# A minibinder against a Hymenobacter redoxin domain

The target was a redoxin domain-containing protein from Hymenobacter. Its site spanned the face of a helix, a strand running into a loop, and a neighbouring patch of loop and helix. The binder was a 67-residue miniprotein. Every structure and binding effect described here was computed, and none was measured.

Target sequence: MKFTFSLFLFAWTICSCSTQRENTYEENLAICTKKLGHYPKGIDSSSIEGAEARYQFKEQIRECMKGSMGPALTVRTYGGDSVNTLPTQGKAMILFFWLVFPDGSAEAEKADLAIFSAMNALCQKHSQSVDFIGFPFNDSSTTRRYLQAHPLIFPQVYDKKITSNKHIALTQDGTACVIFINTQGRVVKIRSGSPTSEKQIIESYSPIIQACIDNKLYSD

Starting binder: MKVIKAYNKYGDVKPVALKKDGKLKFLSYISKLSSLDKKDYKDVTEKDVERVLKKMPDIVEAEIIEV

Backbone model:
Amino acid sequence: MKFTFSLFLFAWTICSCSTQRENTYEENLAICTKKLGHYPKGIDSSSIEGAEARYQFKEQIRECMKGSMGPALTVRTYGGDSVNTLPTQGKAMILFFWLVFPDGSAEAEKADLAIFSAMNALCQKHSQSVDFIGFPFNDSSTTRRYLQAHPLIFPQVYDKKITSNKHIALTQDGTACVIFINTQGRVVKIRSGSPTSEKQIIESYSPIIQACIDNKLYSD
Amino acid sequence: MKVIKAYNKYGDVKPVALKKDGKLKFLSYISKLSSLDKKDYKDVTEKDVERVLKKMPDIVEAEIIEV
Repeated sequence: MKFTFSLFLFAWTICSCSTQRENTYEENLAICTKKLGHYPKGIDSSSIEGAEARYQFKEQIRECMKGSMGPALTVRTYGGDSVNTLPTQGKAMILFFWLVFPDGSAEAEKADLAIFSAMNALCQKHSQSVDFIGFPFNDSSTTRRYLQAHPLIFPQVYDKKITSNKHIALTQDGTACVIFINTQGRVVKIRSGSPTSEKQIIESYSPIIQACIDNKLYSD
Repeated sequence: MKVIKAYNKYGDVKPVALKKDGKLKFLSYISKLSSLDKKDYKDVTEKDVERVLKKMPDIVEAEIIEV
């Protein structure tokens, strides 16, 4: 009786010690946001110093998110299929959040087309090792028209709940933002903004994508 | 209107527009300039570029562009 009770307790203790749950992306986002607190008090939020403080706060959250599990979403696409945002075994995942302004300035359109072209080139180059998913913030009619004229060669999310609220929460900036996820489903980098030429975008993103493929943490 | 095209060490462009009240508006991406109501903004000058470079340690290069 005493020996049997001791064996039961030992086995129960071993099972308890072996369990450890990974935080979700959203849980880590909350932890990172709480850990970093808020803007420094006493800075005029409309000043350049206030703008810098807001920008650095968001960048610090994005840095804190490195190593987190990526967003675990099942989303419907404009192609009619459903896709998962966590990578399947053996492939990295790139989540590309975008918004365009049709009839915007020539400078804006040039930048939008450059990143579309760069993302297509990277998707094509890494098709065996990396999956890409786009998250348009535009309404569905604008998205369909723009993609008809300027195709992206990877799936685009059609879920309004995702594009209206969760994209902003996931990226802290909404657009233009990229989440780079390695083959283990871990965030390697979150980039807000981009260069404005195709060549510079490819050069900037290629080493991050390679780190995702190689299942390494990326260091700037 | 004239805005600042600011670059960080990764080559990312962070546009900066000047409001008529003298305050700078920082944007996350160049195409977001298309969301601005131009009547609320005025042209940046080289003095504004100097302010950005001095006050924004993440910014390593900046230039004025027309949009």

## The loop at binder position 29

The first mutant swapped Tyr29 to Asn, removing a ring that rested on the target's Ala176. The binder ended up with far worse predicted binding. It had no reliable docked position, so perhaps the ring had been steadying this version of the interface.

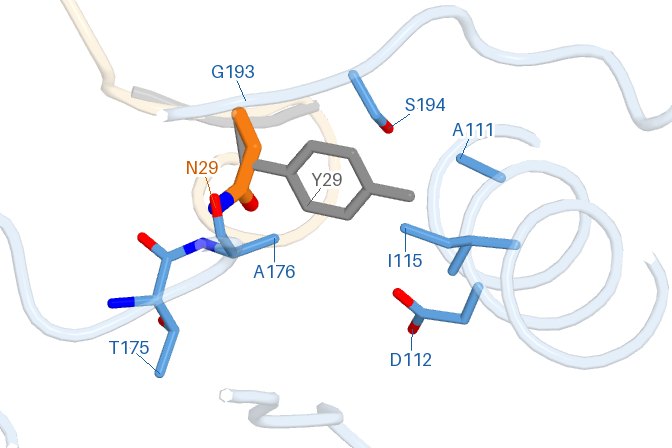
Tyr29 to Asn, laid onto the earlier pose near target Thr175 and Ala176, with the old side chain gray, the new one orange and target residues blue. These views use one predicted model apiece and draw its polar contacts as dashes; the text goes by what most predictions agree on, which may be fewer bonds.

## Along the target helix

Next came Lys5 to Ala with Lys55 to Phe. Lys5 had formed a salt bridge with target Glu107 and a hydrogen bond to Thr196, while Lys55 lay against target Ile48 and paired with Glu49. The swaps made the modelled binding much weaker. No dependable pose emerged, and either lost charge pair could have been responsible.

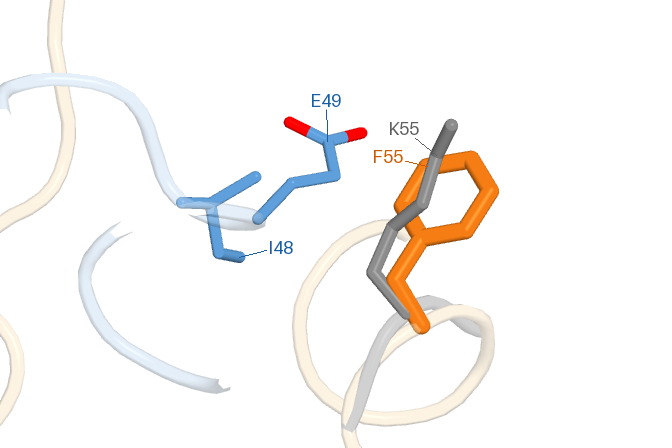
Lys55 to Phe, laid onto the earlier pose beside target Ile48 and Glu49.

Another mutant combined Lys55 to His with Asn8 to Gln, where the asparagine had only grazed target Tyr55. This binder was predicted to engage the target far less readily. Its placement was uncertain, possibly because histidine, shorter and mostly neutral, was a poor partner for target Glu49.

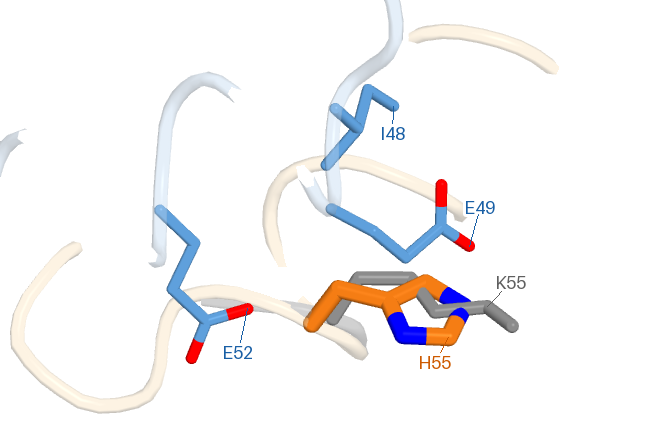
Lys55 to His, with target Ile48, Glu49 and Glu52.

Lys55 to Tyr was paired with Lys23 to Ser, which shortened a side chain touching target Ser46. The mutant showed sharply reduced computed binding and no settled pose. All three rings at binder position 55 had fared badly, suggesting a preference for a flexible cation, though each had come with a second swap.

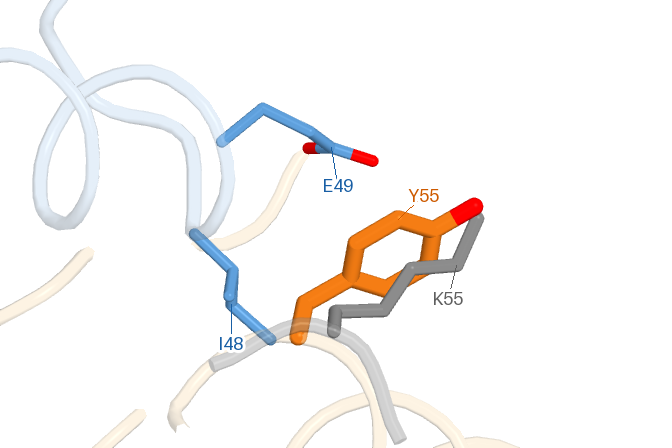
Lys55 to Tyr, with target Ile48 and Glu49.

Met56 to Phe, made alone, changed a residue nestled against target Ile48 and Glu52. The mutant was predicted to bind far less strongly than the best design so far, still the starting one. It could not be placed reliably; a rigid ring probably fitted badly where methionine could bend.

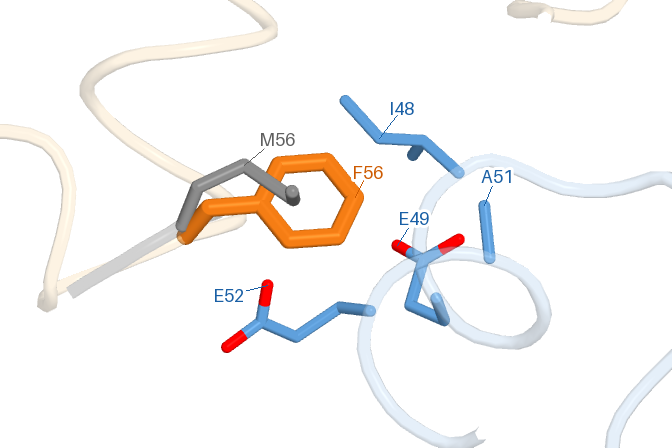
Met56 to Phe, laid onto the earlier pose by target Ile48, Ala51 and Glu52.

## Polar contacts across the site

Asp12 to Gln came with Ser31 to Val. Asp12 had formed a salt bridge with target Arg191 and touched Ser194, and Ser31 had met target Ala108 and hydrogen-bonded to Asp112. The pair greatly reduced predicted affinity. No convincing complex formed, plausibly because glutamine lacked the charge and valine the hydroxyl.

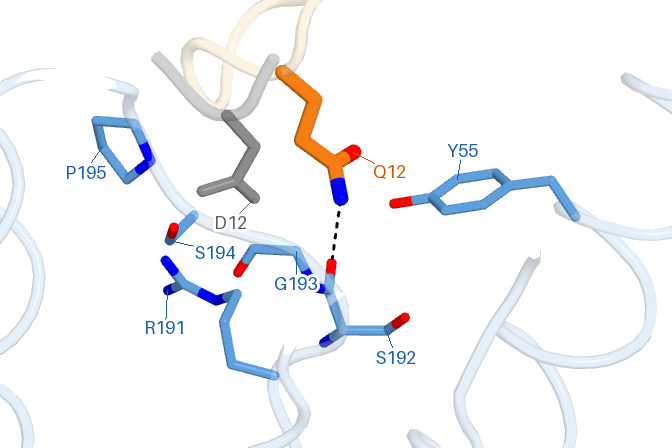
Asp12 to Gln, with target Arg191 and Ser194.

The following mutant carried Lys5 to Arg and Asp58 to Ser. Lys5 had contacted target Glu107 and Thr196, whereas Asp58 only brushed target Tyr55 and Gln56. The binder ended up binding far better in the prediction and became the best design so far. Arg5 kept the Glu107 salt bridge but lost the Thr196 contacts. Ser58 lay against target Tyr55 and hydrogen-bonded to Glu52 and Gln56. Replacing an acid near target Glu52 with a small hydrogen-bond donor made chemical sense, but neither swap was tested alone.

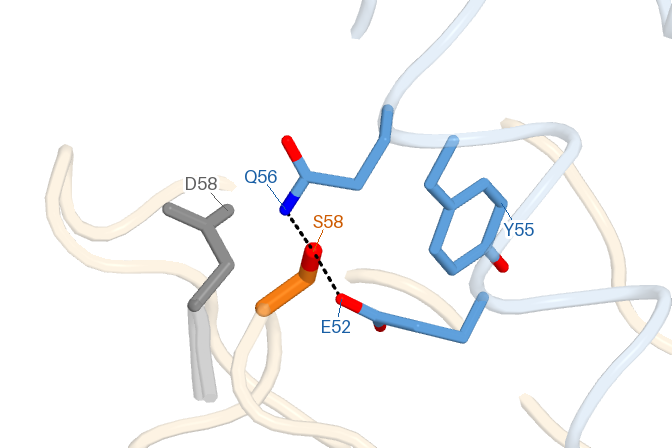
Asp58 to Ser, with target Glu52, Tyr55 and Gln56.

On this background, Met56 to Phe was tried again, with the methionine now touching target Ala51 as well as Ile48 and Glu52. The swap made predicted binding much worse. Once more there was no trustworthy pose, supporting the idea that the ring did not fit.

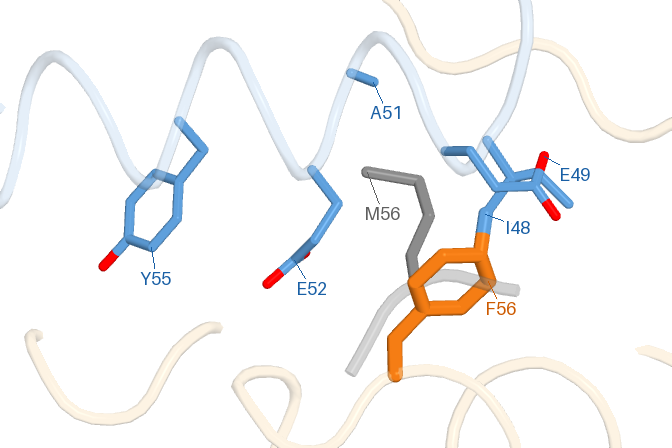
Met56 to Phe, with target Ile48, Ala51, Glu52 and Tyr55.

## The target loop and the helix beside it

Val13 to Lys was combined with Leu24 to Phe. Val13 had made a backbone hydrogen bond with target Ser194 and leaned on Thr196, while Leu24 covered target Ile48. The modelled binder now engaged the target far less readily. Phe24 still reached Ile48, but Lys13 only skimmed the loop. The pose moved, breaking the bonds from binder Asp12 to target Arg191 and from binder Lys14 to the target's Ser192 backbone. A long, charged side chain may have unseated this stretch.

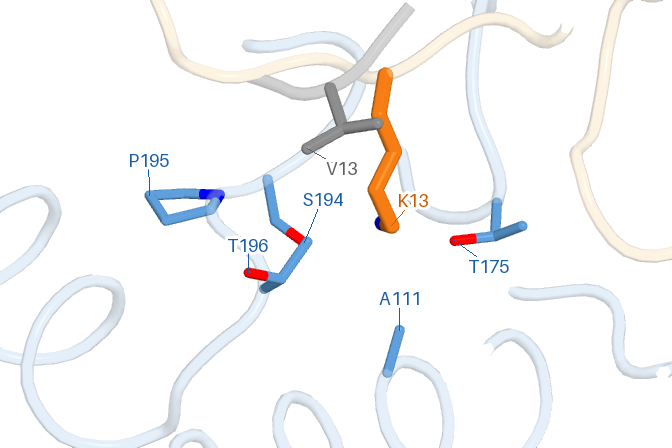
Val13 to Lys, with target Ser194, Pro195 and Thr196.

Tyr29 to Phe and Met56 to Asn altered residues resting, respectively, on target Ala176 and on target Ile48, Ala51 and Glu52. This mutant showed greatly reduced computed binding. In a shifted pose, Phe29 met target Gly174, Asn56 fell short of Ala51, and binder Lys14 and Ser31 lost hydrogen bonds. Asparagine was probably too short and polar to replace methionine, though the missing tyrosine hydroxyl may also have mattered.

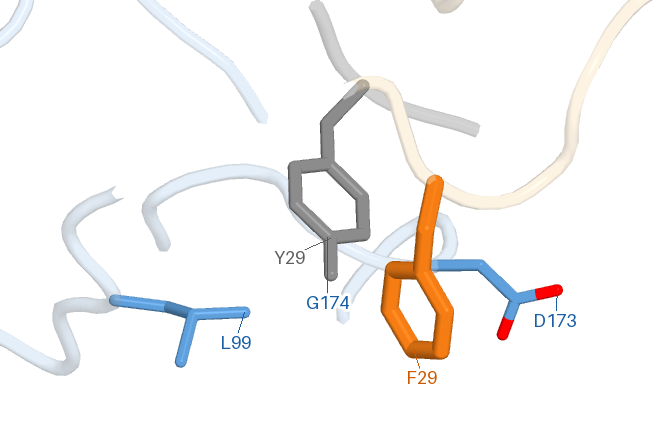
Tyr29 to Phe, with the old binder laid onto the new pose near target Asp173 and Gly174.

Ser58 to Asn enlarged the residue that bonded to target Glu52 and Gln56. The mutant was predicted to bind less strongly than the best design so far. Asn58 held Glu52 but not Gln56, and the binder shifted, gaining a backbone bond to target Ser46 while losing its bonds to Arg191 and Ser194. Serine's small size seemed to suit this spot.

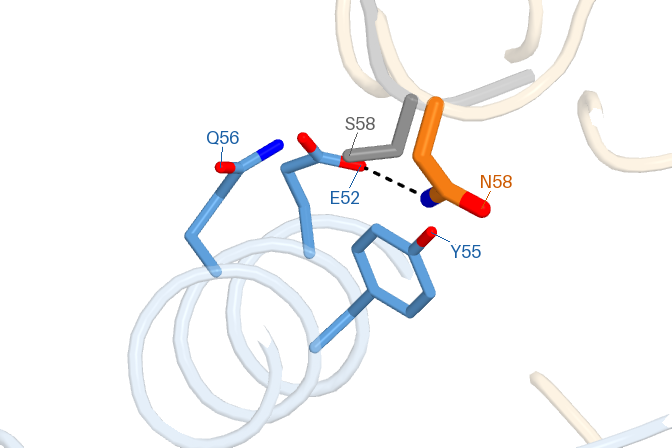
Ser58 to Asn, with target Glu52, Tyr55 and Gln56.

Asp12 to Tyr, replacing the partner of target Arg191, came with Leu27 to Ala, at a position with no lasting target contact. Predicted affinity fell steeply. Tyr12 lay on target Ser192 and Gly193 without a salt bridge, and binder Lys14 and Ser34 lost hydrogen bonds to the target backbone. The missing charge was a likely cause, although Ala27, still away from the target, could have loosened the binder itself.

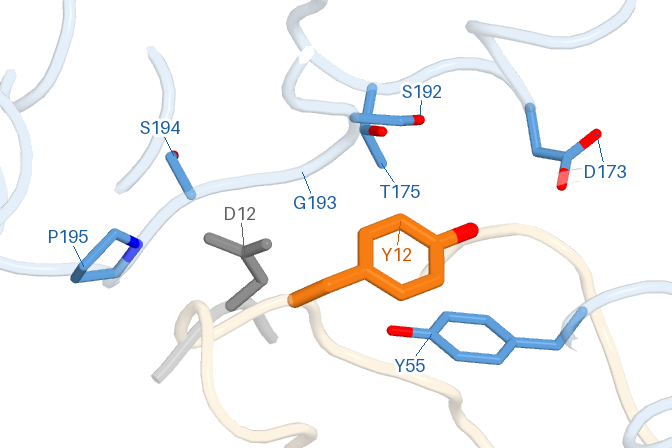
Asp12 to Tyr, with target Ser192, Gly193 and Ser194.

Asp12 to Val and Ser58 to Gln together changed the partners of target Arg191 and of target Glu52 and Gln56. The binder ended up far worse in the prediction. It had no credible pose, consistent with a preference for an acid at binder position 12 and a small residue at 58, though the effects could not be separated.

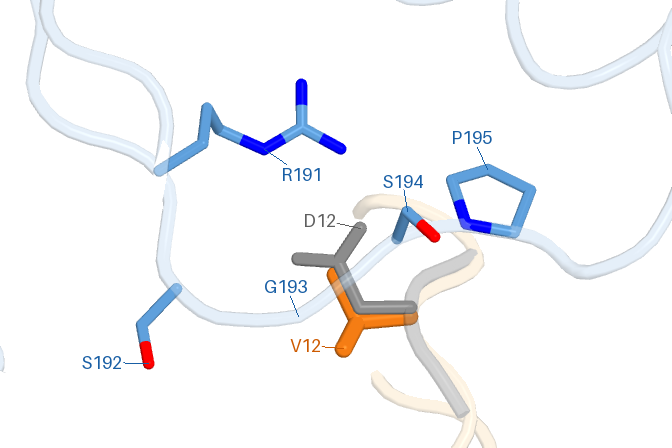
Asp12 to Val, laid onto the earlier pose near target Arg191 and Ser194.

## The binder strand facing target Ser46 to Ala51

Phe26 to Pro replaced a ring lying on target Ala51. The swap improved predicted binding, and this became the best design so far. Pro26 touched target Ser47, Ile48 and Ala51, and a shift brought binder Tyr29 and Ser31 onto target Phe101. That extra packing may have helped. However, the bonds to target Arg191 and Ser194 were lost, as with Asn58, so the contacts explained the gain only partly.

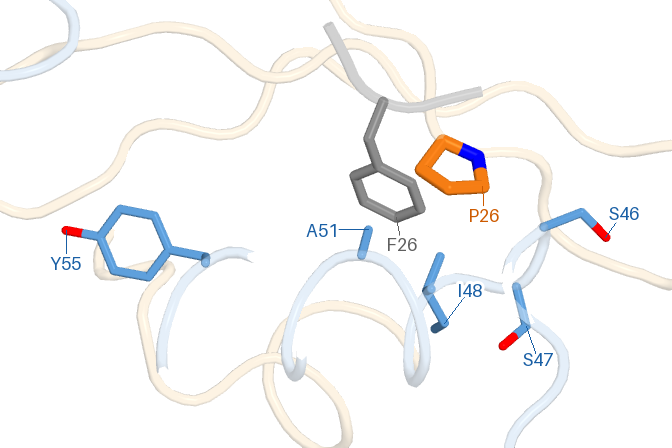
Phe26 to Pro, with target Ser47, Ile48 and Ala51.

Pro26 to Phe was then combined with Tyr29 to Asn. Pro26 had sat on target Ser47, Ile48 and Ala51, while Tyr29 now touched target Phe101 and Thr175 and bonded to the backbone of Asp173 and Gly174. The binder was predicted to engage the target more readily, and both swaps were kept. Phe26 retained proline's contacts and added a backbone hydrogen bond with target Ser46, while Asn29 barely reached Phe101. In the shifted pose, binder Arg5 and Tyr7 met target Thr196, and the bonds to Arg191 and Ser194 were back. With Phe26 restored, only Asn29 distinguished this mutant from the earlier Arg5 and Ser58 design. The swap that had hurt at the start thus helped here, perhaps by letting an already anchored binder reseat.

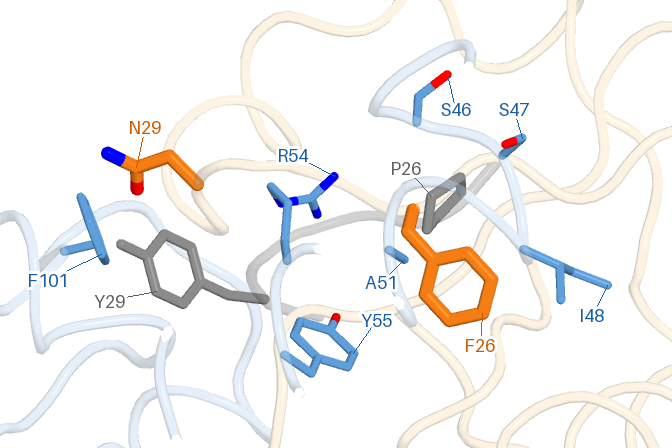
Pro26 to Phe and Tyr29 to Asn, with target Ser46, Ile48, Ala51 and Phe101.

## The whole interface

That last mutant was the best overall, with a confidently modelled interface and far better predicted binding than the start. It carried Lys5 to Arg, Tyr29 to Asn and Asp58 to Ser.

Final binder: MKVIRAYNKYGDVKPVALKKDGKLKFLSNISKLSSLDKKDYKDVTEKDVERVLKKMPSIVEAEIIEV

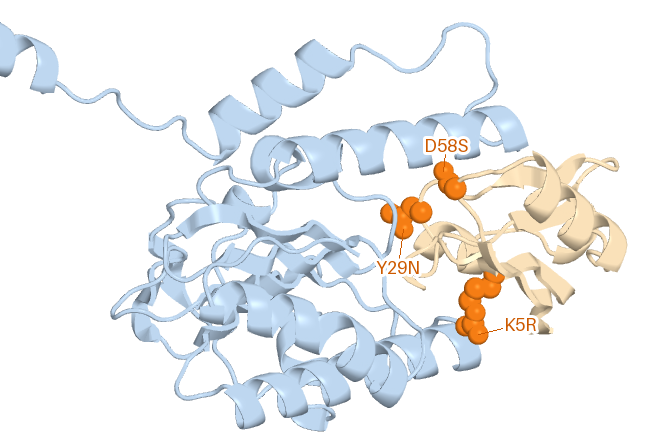
The final complex, with the target pale blue, the binder pale orange and side chains differing from the start as orange spheres.

Along the target helix, the predictions favored flexible Met56 against Ile48, Ala51 and Glu52, with small, polar Ser58 bonding to Glu52. Binder Leu24, Lys55 and Phe26 covered target Ile48, and proline also served at position 26. On the target strand and loop, they favored an acid at binder position 12 for Arg191 and compact Val13 pairing its backbone with Ser194. Target Glu107 suited a cation at binder position 5.

The predictions disfavored phenylalanine at binder position 56 and side chains larger than serine at 58. From paired swaps only, they also argued against rings at 55, neutral residues at 12 and lysine at 13. Asparagine at 29 was favored only with Arg5 and Ser58 in place.